# A minibinder against a dienelactone hydrolase domain

The starting design was a 73-residue minibinder that laid four strands and their loops against a dienelactone hydrolase domain-containing protein from Dikarya. All structures and outcomes here were predicted by computation, and none was checked at the bench.

Target: MSQPGLSSCCASGYLHEGTPTGAVEKIANLNVYVSKPSSGSKAKSVLFISDIFGWDYPNARLLADEYAKAGFYVYVPDILDNDPVDSKYLSTICPKPEEQENPALNEGKPTINLGAWAANHGDDVTRPRVDAIVSALRADPEIKKLGAVGFCYGARYAILIGSGNNSAIDAIVANHPSMLAIPGDYANVSKPILINNGDKDNFLSLSEVDKVKAELEKNKNLVSKIVIYPGASHGFTVRGDITNEHEKATRDAAATETIAWFNQHLA

Starting binder: MSKLKLVLARYAYENEDGQKIYVGLVEVNGYFVQIYFGKEDGTWKVLDSALELSDEIEEEIVKILNSDPRLNQ

Co-folded model of the target and the binder:
């Protein structure tokens, strides 16, 4: 048993085990964490659009490595211009189900002016960064299929770039998306879409999920799948406490669904 | 006593009746909740919420929406 773990300062957030194995590259004038499959092949590539905790949050990179081990060439760009929300605010932004039901459990959590942060990270600055990286990736002839997986804030951008007649994305995975126009942002989705969502999400109710399902089903040519994870809350796919068996199981299940989706639709 | 405020809001879409619908994030007693809201008969109303809100909390949110200078010119 390691001595440092017993004497460490107070821990916040839930860092998963392992060390990221990818490397940082510059692409489209952005820092990009790149995780390569054992084959080295770019033929099935995945754009990983992070949540507000950013491209260098360790769990995000470990998840990108997991996709790479499944055979995908994974790109995690810095869409926030090195200005992520500090992970010490994770418990404030992503309350556990019991914290949503009992406000007293939130006393002592650090406060954040999320509105001020959001004002600096609107579509006018983030969408061009996402578009630039997509353009650069599609210009690479070794990339035959390009999926997009997004998380919370980044899930909205995955959905938006997978929309319209000329989308450069071949498949979408949206994990616990936030701040979308429902149904409007889903009306023009034109690529296969998987949505992973918990039933205890403070950014999306099950009744809103029903509206999303109805909207996607209006397009008879669209392949879509929505998976609901009982007991899971916002952020469960990346930021869950994996020492909790249920949180580990739901994180693992969502990763499995994502890999299966990309295996099917980037083939 | 409650620490309720509208943290951010974004125009989302216009429905069939010409009602403009907004998506917003409200801070409720130390955590955030996403809502959808719009005007009905000239007054802002909560149309949907990601979490179940008590009548008291929802009434306070409606008051905040109708007094917010960013929303009410």
């Amino acid at each position: 048993m390691s001595q440092p773990g017993l004497s460490s300062c107070c821990a916040s957030g839930y860092l998963h085990e392992g060390t990221p194995t990818g490397a940082v590259e510059k692409i489209a004038n952005l820092n990009v964490y790149v995780s390569k499959p054992s084959s080295g092949s770019k033929a099935k590539s995945v754009l990983f659009i992070s949540d507000i905790f950013g491209w260098d949050y360790p769990n995000a990179r470990l998840l990108a490595d997991e996709y790479a081990k499944a055979g995908f060439y994974v790109y995690v760009p810095d869409i926030l211009d090195n200005d992520p929300v500090d992970s010490k605010y994770l418990s404030t932004i992503c309350p556990k189900p019991e914290e949503q039901e009992n406000p007293a459990l939130n006393e002592g959590k650090p406060t954040i002016n999320l509105g001020a942060w959001a004002a600096n990270h609107g579509d006018d600055v983030t969408r061009p960064r996402v578009d630039a990286i997509v353009s650069a990736l599609r210009a690479d002839p070794e990339i035959k299929k390009l999926g997009a997986v997004g998380f919370c804030y980044g899930a909205r951008y995955a959905i938006l770039i997978g929309s319209g007649n000329n989308s450069a994305i071949d498949a979408i995975v949206a994990n616990h998306p936030s701040m979308l126009a429902i149904p409007g942002d889903y009306a023009n989705v034109s690529k296969p879409i998987l949505i992973n969502n918990g039933d205890k999400d403070n950014f999306l109710s099950l009744s809103e999920v029903d509206k999303v399902k109805a909207e996607l089903e209006k397009n008879k040519n669209l392949v879509s799948k929505i998976v609901i994870y009982p007991g899971a809350s916002h952020g469960f796919t990346v930021r869950g406490d994996i020492t909790n068996e249920h949180e580990k199981a739901t994180r693992d299940a969502a990763a499995t669904e994502t890999i299966a989706w990309f295996n099917q639709h980037l083939a | 006593m409650s620490k309720l405020k509208l943290v951010l809001a974004r125009y989302a879409y216009e429905n069939e009746d010409g009602q403009k619908i907004y998506v917003g994030l409200v801070e409720v007693n130390g955590y955030f909740v996403q809502i959808y809201f719009g005007k009905e008969d000239g007054t802002w109303k909560v149309l949907d919420s990601a979490l179940e809100l008590s009548d008291e909390i929802e009434e306070e949110i409606v008051k905040i929406l109708n007094s917010d200078p960013r929303l009410n010119q």

Strands 1 and 2 mainly covered target Met179 to Pro183. Strand 3 reached from target Pro95 and Ile112 across Asn202 and Phe203, and strand 4 lay beside target Glu208. Below, substituted residues belong to the binder and their contact partners to the target. Each variant was compared with its parent, the best design at that point.

## Around target Met179

The first variant had methionine in place of Leu8, which touched Met179, and phenylalanine in place of Ala12, which touched Ala181. The pair was predicted to be very harmful. Met8 added Ala118 and Phe12 added Leu180, but binder Tyr13 lost its hydrogen bond to Ile182, so the extra bulk may have displaced strand 1.

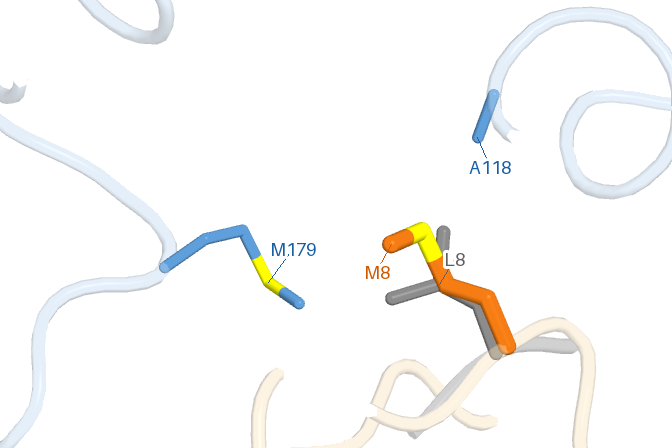
Methionine in place of Leu8 near target Ala118 and Met179, with the old side chain gray, the new one orange and the target blue. Only one of the repeated predictions is pictured each time, with dashes for its possible hydrogen bonds; the text follows the consensus of the predictions, so the two can differ.

Next came lysine in place of both Leu8 and Val23, tyrosine in place of Asn29 and phenylalanine in place of Tyr36. The first two had rested on Met179 and Asn29 on Pro103, while Tyr36 hydrogen-bonded to the Leu180 backbone. The modelled interaction got much weaker, with no reliable placement. Charges beside nonpolar Met179 and the missing hydroxyl were both plausible causes.

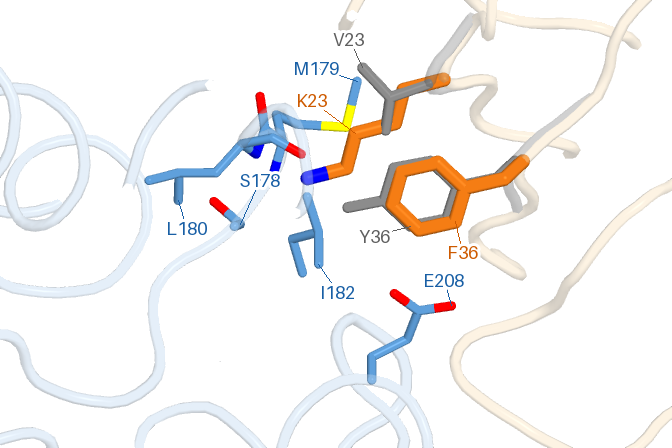
Phenylalanine in place of Tyr36 and lysine in place of Val23, overlaid on the parent's pose near target Met179, Leu180 and Glu208.

Tryptophan in place of Val23, on Met179, was paired with histidine in place of Val33, which grazed Asn202. This was expected to hurt badly. No dependable complex emerged, perhaps because the rings lacked room.

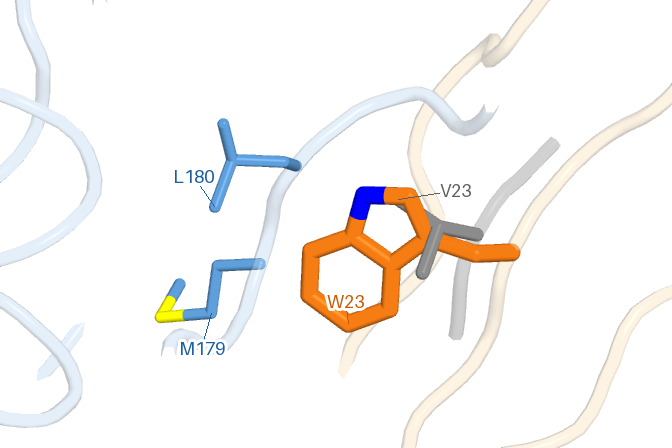
Tryptophan in place of Val23 beside target Met179 and Leu180.

## Along target Gln100 and the Asn202 loop

Valine in place of Ala50 and alanine in place of Leu51 altered a binder loop where Ala50 lay against Asn202, Phe203 and Leu204, and Leu51 bridged Gln100 and Asn202. The result was computed to be highly unfavorable. The pose was unresolved, but valine may have crowded the target loop while alanine shortened the bridge.

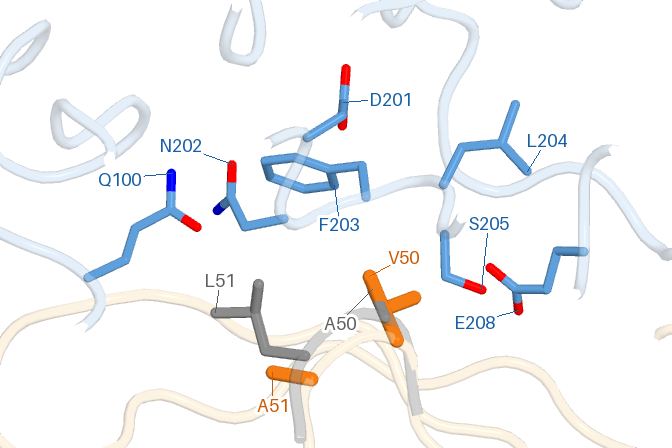
Valine in place of Ala50 and alanine in place of Leu51 near target Gln100 and Asn202 to Leu204.

Another variant put phenylalanine in place of Leu25, which touched Phe203, and lysine in place of Gln34, which hydrogen-bonded to the Met179 and Phe203 backbones. It was predicted to impair binding severely and could not be placed with confidence. Lysine probably could not reproduce the bonding of glutamine's amide.

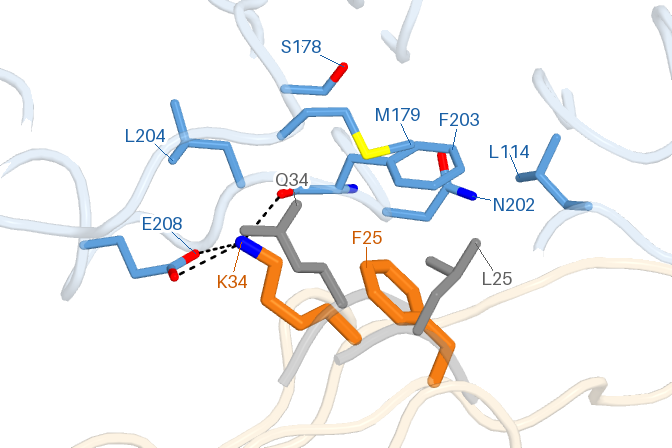
Lysine in place of Gln34 and phenylalanine in place of Leu25 near target Met179 and Phe203.

Lysine in place of Gln34 recurred with valine in place of Phe32, alanine in place of Asp48 and glutamate in place of Leu51. Phe32 had covered Thr92, Ile93, Ile112 and Leu114, and Asp48 had formed a salt bridge with Lys211. The set was expected to hurt greatly. Without a trustworthy structure, the loss of nonpolar packing was only one possible explanation.

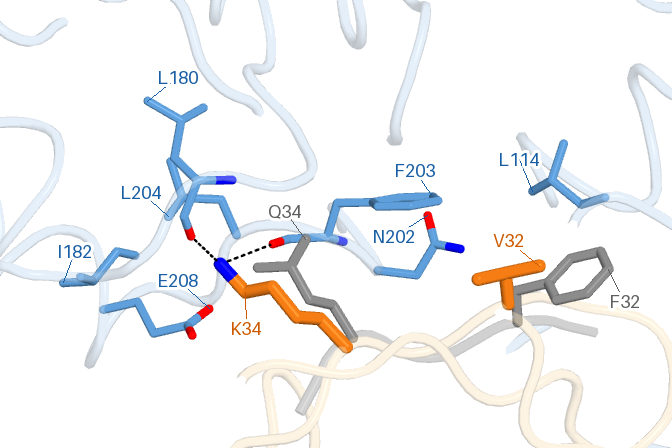
Lysine in place of Gln34 and valine in place of Phe32 near target Leu114, Asn202 and Phe203.

Phenylalanine in place of Tyr31 came with serine in place of Asp48. Tyr31 had leaned on Pro95 and Gln100 and hydrogen-bonded to the latter's backbone; Asp48 had sat near both Lys211 and the like-charged Glu208. The pair was predicted to be helpful, and this variant became the parent. Phe31 kept the packing without the hydrogen bond, while Ser48 hydrogen-bonded to Glu208. Relief of repulsion may have outweighed the lost salt bridge, though neither substitution was tried alone.

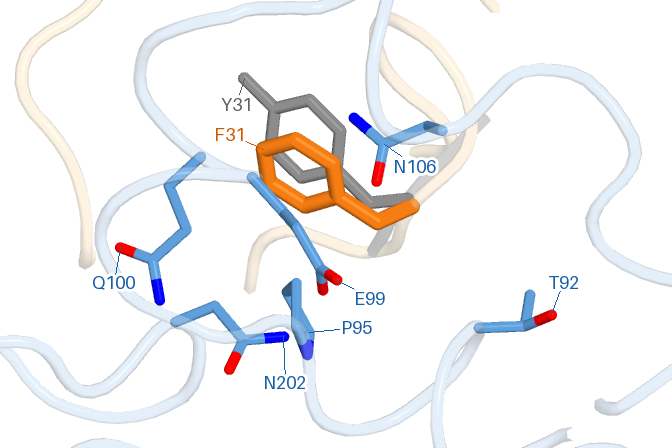
Phenylalanine in place of Tyr31 beside target Pro95 and Gln100.

Aspartate in place of Phe31 and histidine in place of Ala50 changed the contacts with Pro95 and the Asn202 loop. With them came tyrosine in place of Gly24 and threonine in place of Ser49, residues that had just brushed Met179 and Ser205, respectively. The modelled interaction became far weaker and its geometry uncertain. A charge against proline, or crowding at the formerly small positions, could have been responsible.

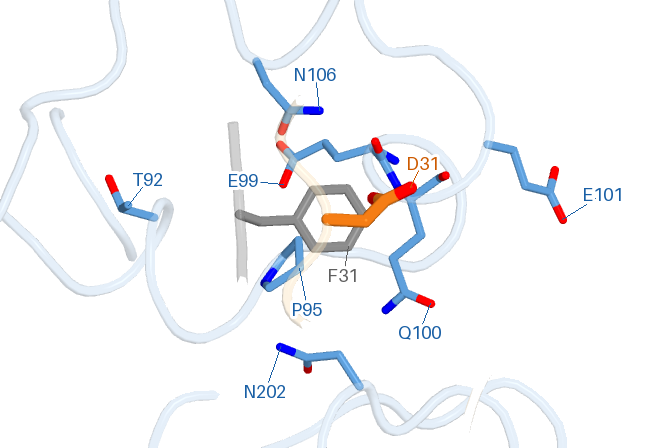
Aspartate in place of Phe31, overlaid on the parent's pose near target Pro95, Glu99 and Gln100.

The next variant had leucine in place of Phe32, which covered Ile93, Ile112 and Leu114, and asparagine in place of Ser48, the partner of Glu208. Beside Asn202, it had histidine in place of Val33 and serine in place of Leu51. It was computed to be strongly unfavorable. Asn48 kept the hydrogen bond and His33 stayed peripheral, but Leu32 shifted to Phe203 and Ser51 lost Gln100, suggesting poorer packing overall.

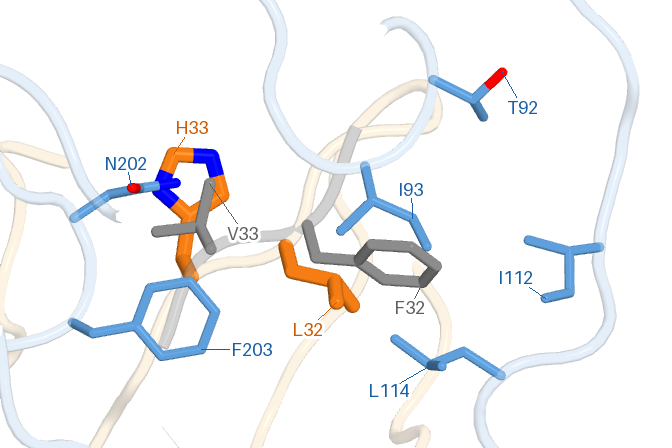
Leucine in place of Phe32 and histidine in place of Val33 near target Ile112, Asn202 and Phe203.

Leucine in place of Phe32, on that same nonpolar patch, was then combined with arginine in place of Ala50, against the Asn202 loop. This was predicted to impair binding sharply. Leu32 touched Thr92, Ile93 and Ile112, and Arg50 hydrogen-bonded to the Asp199 and Asp201 backbones. However, binder Leu51 lost both its partners, so arginine may have pushed its neighbor away.

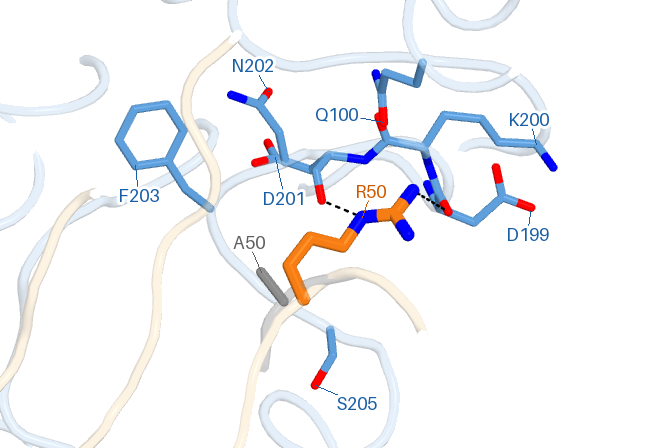
Arginine in place of Ala50 beside target Asp199 to Phe203.

## Strands 1 and 3 and nearby positions

Tyrosine in place of Arg10 was accompanied by serine in place of Ala12, tyrosine in place of Phe31 and glycine in place of Asp41. Arg10 had hydrogen-bonded to the Met179 backbone near the like-charged Arg156. Ala12 had touched Ala181, Phe31 had touched Pro95 and Gln100, and Asp41 had no lasting partner. The combination was expected to hurt. Tyr10 kept the backbone bond, Ser12 kept Ala181 and Tyr31 regained its bond to Gln100, so the contacts did not explain the decline.

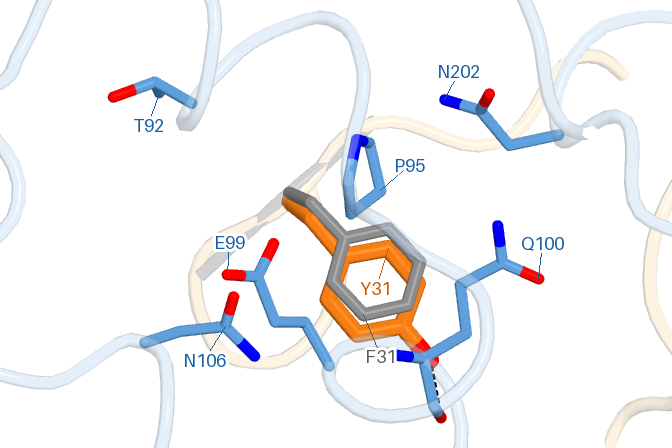
Tyrosine in place of Phe31 beside target Pro95 and Gln100.

Serine in place of Phe32 and threonine in place of Val33 changed the residues by Ile112 and Asn202. The modelled interaction got weaker. Ser32 hydrogen-bonded to Thr92 and Asn202, but the ring's packing disappeared and binder Ser48 lost its bond to Glu208. The new polar contacts apparently did not compensate.

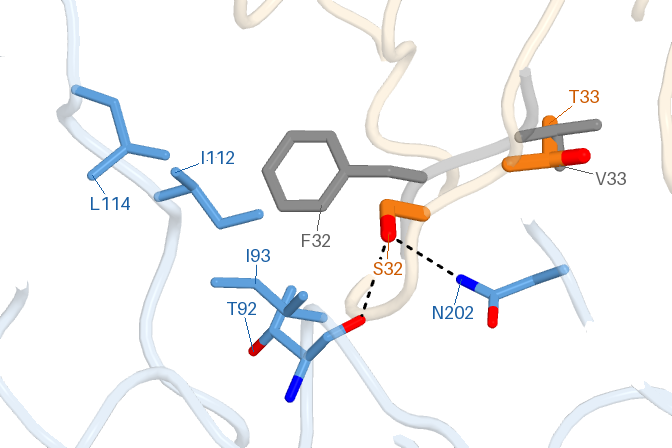
Serine in place of Phe32 and threonine in place of Val33 near target Thr92, Ile112 and Asn202.

Leucine in place of Val7, which rested on Leu114, was tried with alanine in place of Arg10, which bonded to Met179. Together they were predicted to be harmful. Leu7 only skimmed Ile112 and Gly115, and Ala10 made no consistent contact, which probably loosened strand 1.

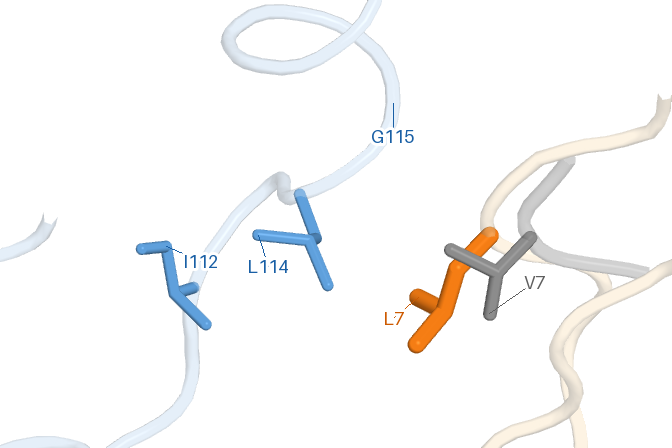
Leucine in place of Val7 near target Ile112, Leu114 and Gly115.

A further variant carried tryptophan in place of Arg10, glutamate in place of Tyr13, methionine in place of Val23 and leucine in place of Phe32. Arg10 and Val23 had contacted Met179, Tyr13 had lain on Ile182 and Pro183, and Phe32 had covered the Ile112 patch. The set was predicted to improve binding, and all four were carried forward. Trp10 lay on Met179, Met23 reached both Met179 and Leu180, and Glu13 hydrogen-bonded to the Gly184 backbone. Leu32 touched Ile112 and Phe203, and its backbone bonded to that of Thr92. Nonpolar cover for Met179 and less repulsion from Arg156 were plausible reasons, but no substitution could be credited alone; Leu32 had also appeared in two much poorer variants.

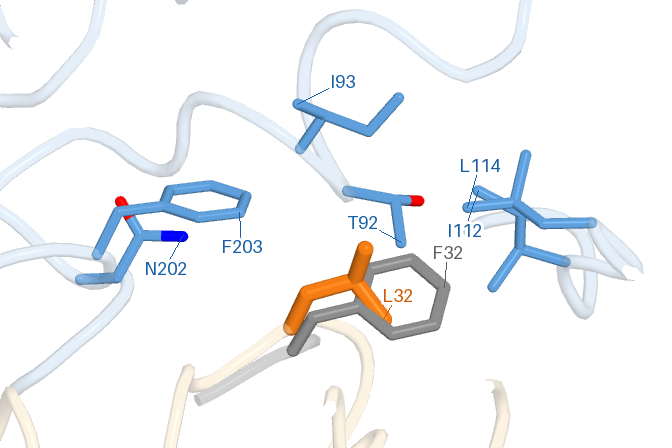
Leucine in place of Phe32 among target Thr92, Ile112 and Phe203.

## Binder loops and adjoining strands

Lysine in place of Gly30, which lightly touched Thr92, Asn106 and Lys109, was paired with tryptophan in place of Ala50, against the Asn202 loop. This was computed to be very unfavorable, leaving no convincing pose. As with the other larger residues at position 50, crowding was a likely contributor.

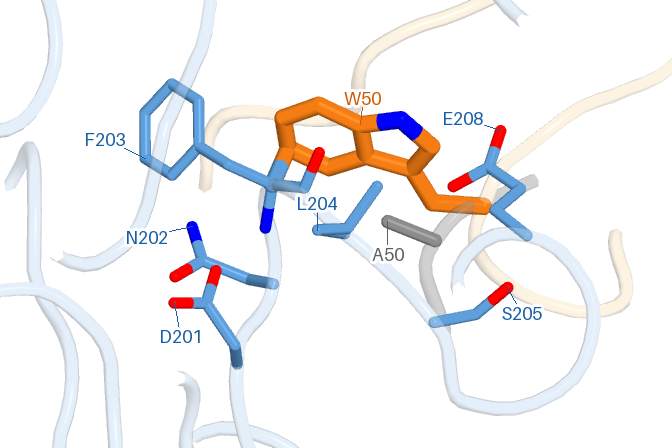
Tryptophan in place of Ala50 beside target Asn202, Phe203 and Leu204.

Asparagine in place of Val7 came with isoleucine in place of Phe31, serine in place of Val33 and threonine in place of Leu51. Val7 had touched Ile112 and Leu114, Phe31 had spanned Thr92, Pro95 and Gln100, and the other two had bordered Asn202. The substitutions were expected to hurt. Asn7 gained hydrogen bonds to the target backbone, but Ile31 traded Thr92 for Asn106 and Thr51 lost Gln100. Reduced nonpolar packing may have outweighed the added bonds.

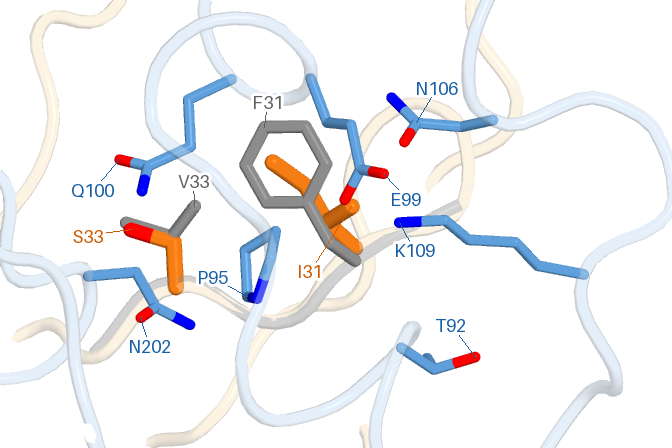
Isoleucine in place of Phe31 and serine in place of Val33 near target Pro95, Gln100 and Asn202.

## The whole interface

The best design carried Trp10, Glu13, Met23, Phe31, Leu32 and Ser48, and its modelled interaction was far stronger than that of the starting design.

Final binder: MSKLKLVLAWYAEENEDGQKIYMGLVEVNGFLVQIYFGKEDGTWKVLSSALELSDEIEEEIVKILNSDPRLNQ

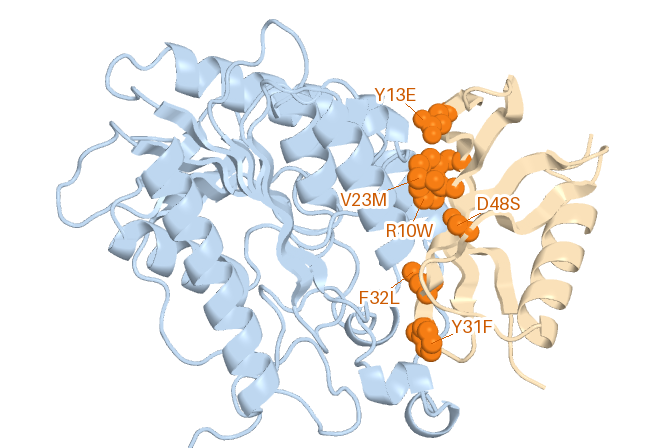
The final complex, with the target pale blue, the binder pale orange and side chains that differ from the start as orange spheres.

The predictions favored nonpolar cover for the target's nonpolar patches: binder Trp10 and Met23 on Met179, Val7 and Leu8 around Leu114, Phe31 on Pro95, Leu25 and Leu32 by Phe203, and Leu51 between Gln100 and Asn202. They also favored keeping binder Gln34 and Tyr36 for hydrogen bonds to the target backbone, with neutral Ser48 facing Glu208.

They argued against enlarging binder Ala50, shortening Leu51, replacing Val7 or Val33, putting lysine near target Met179, and trading packing for extra hydrogen bonds. Because every variant combined substitutions, each preference for a single position remained an inference.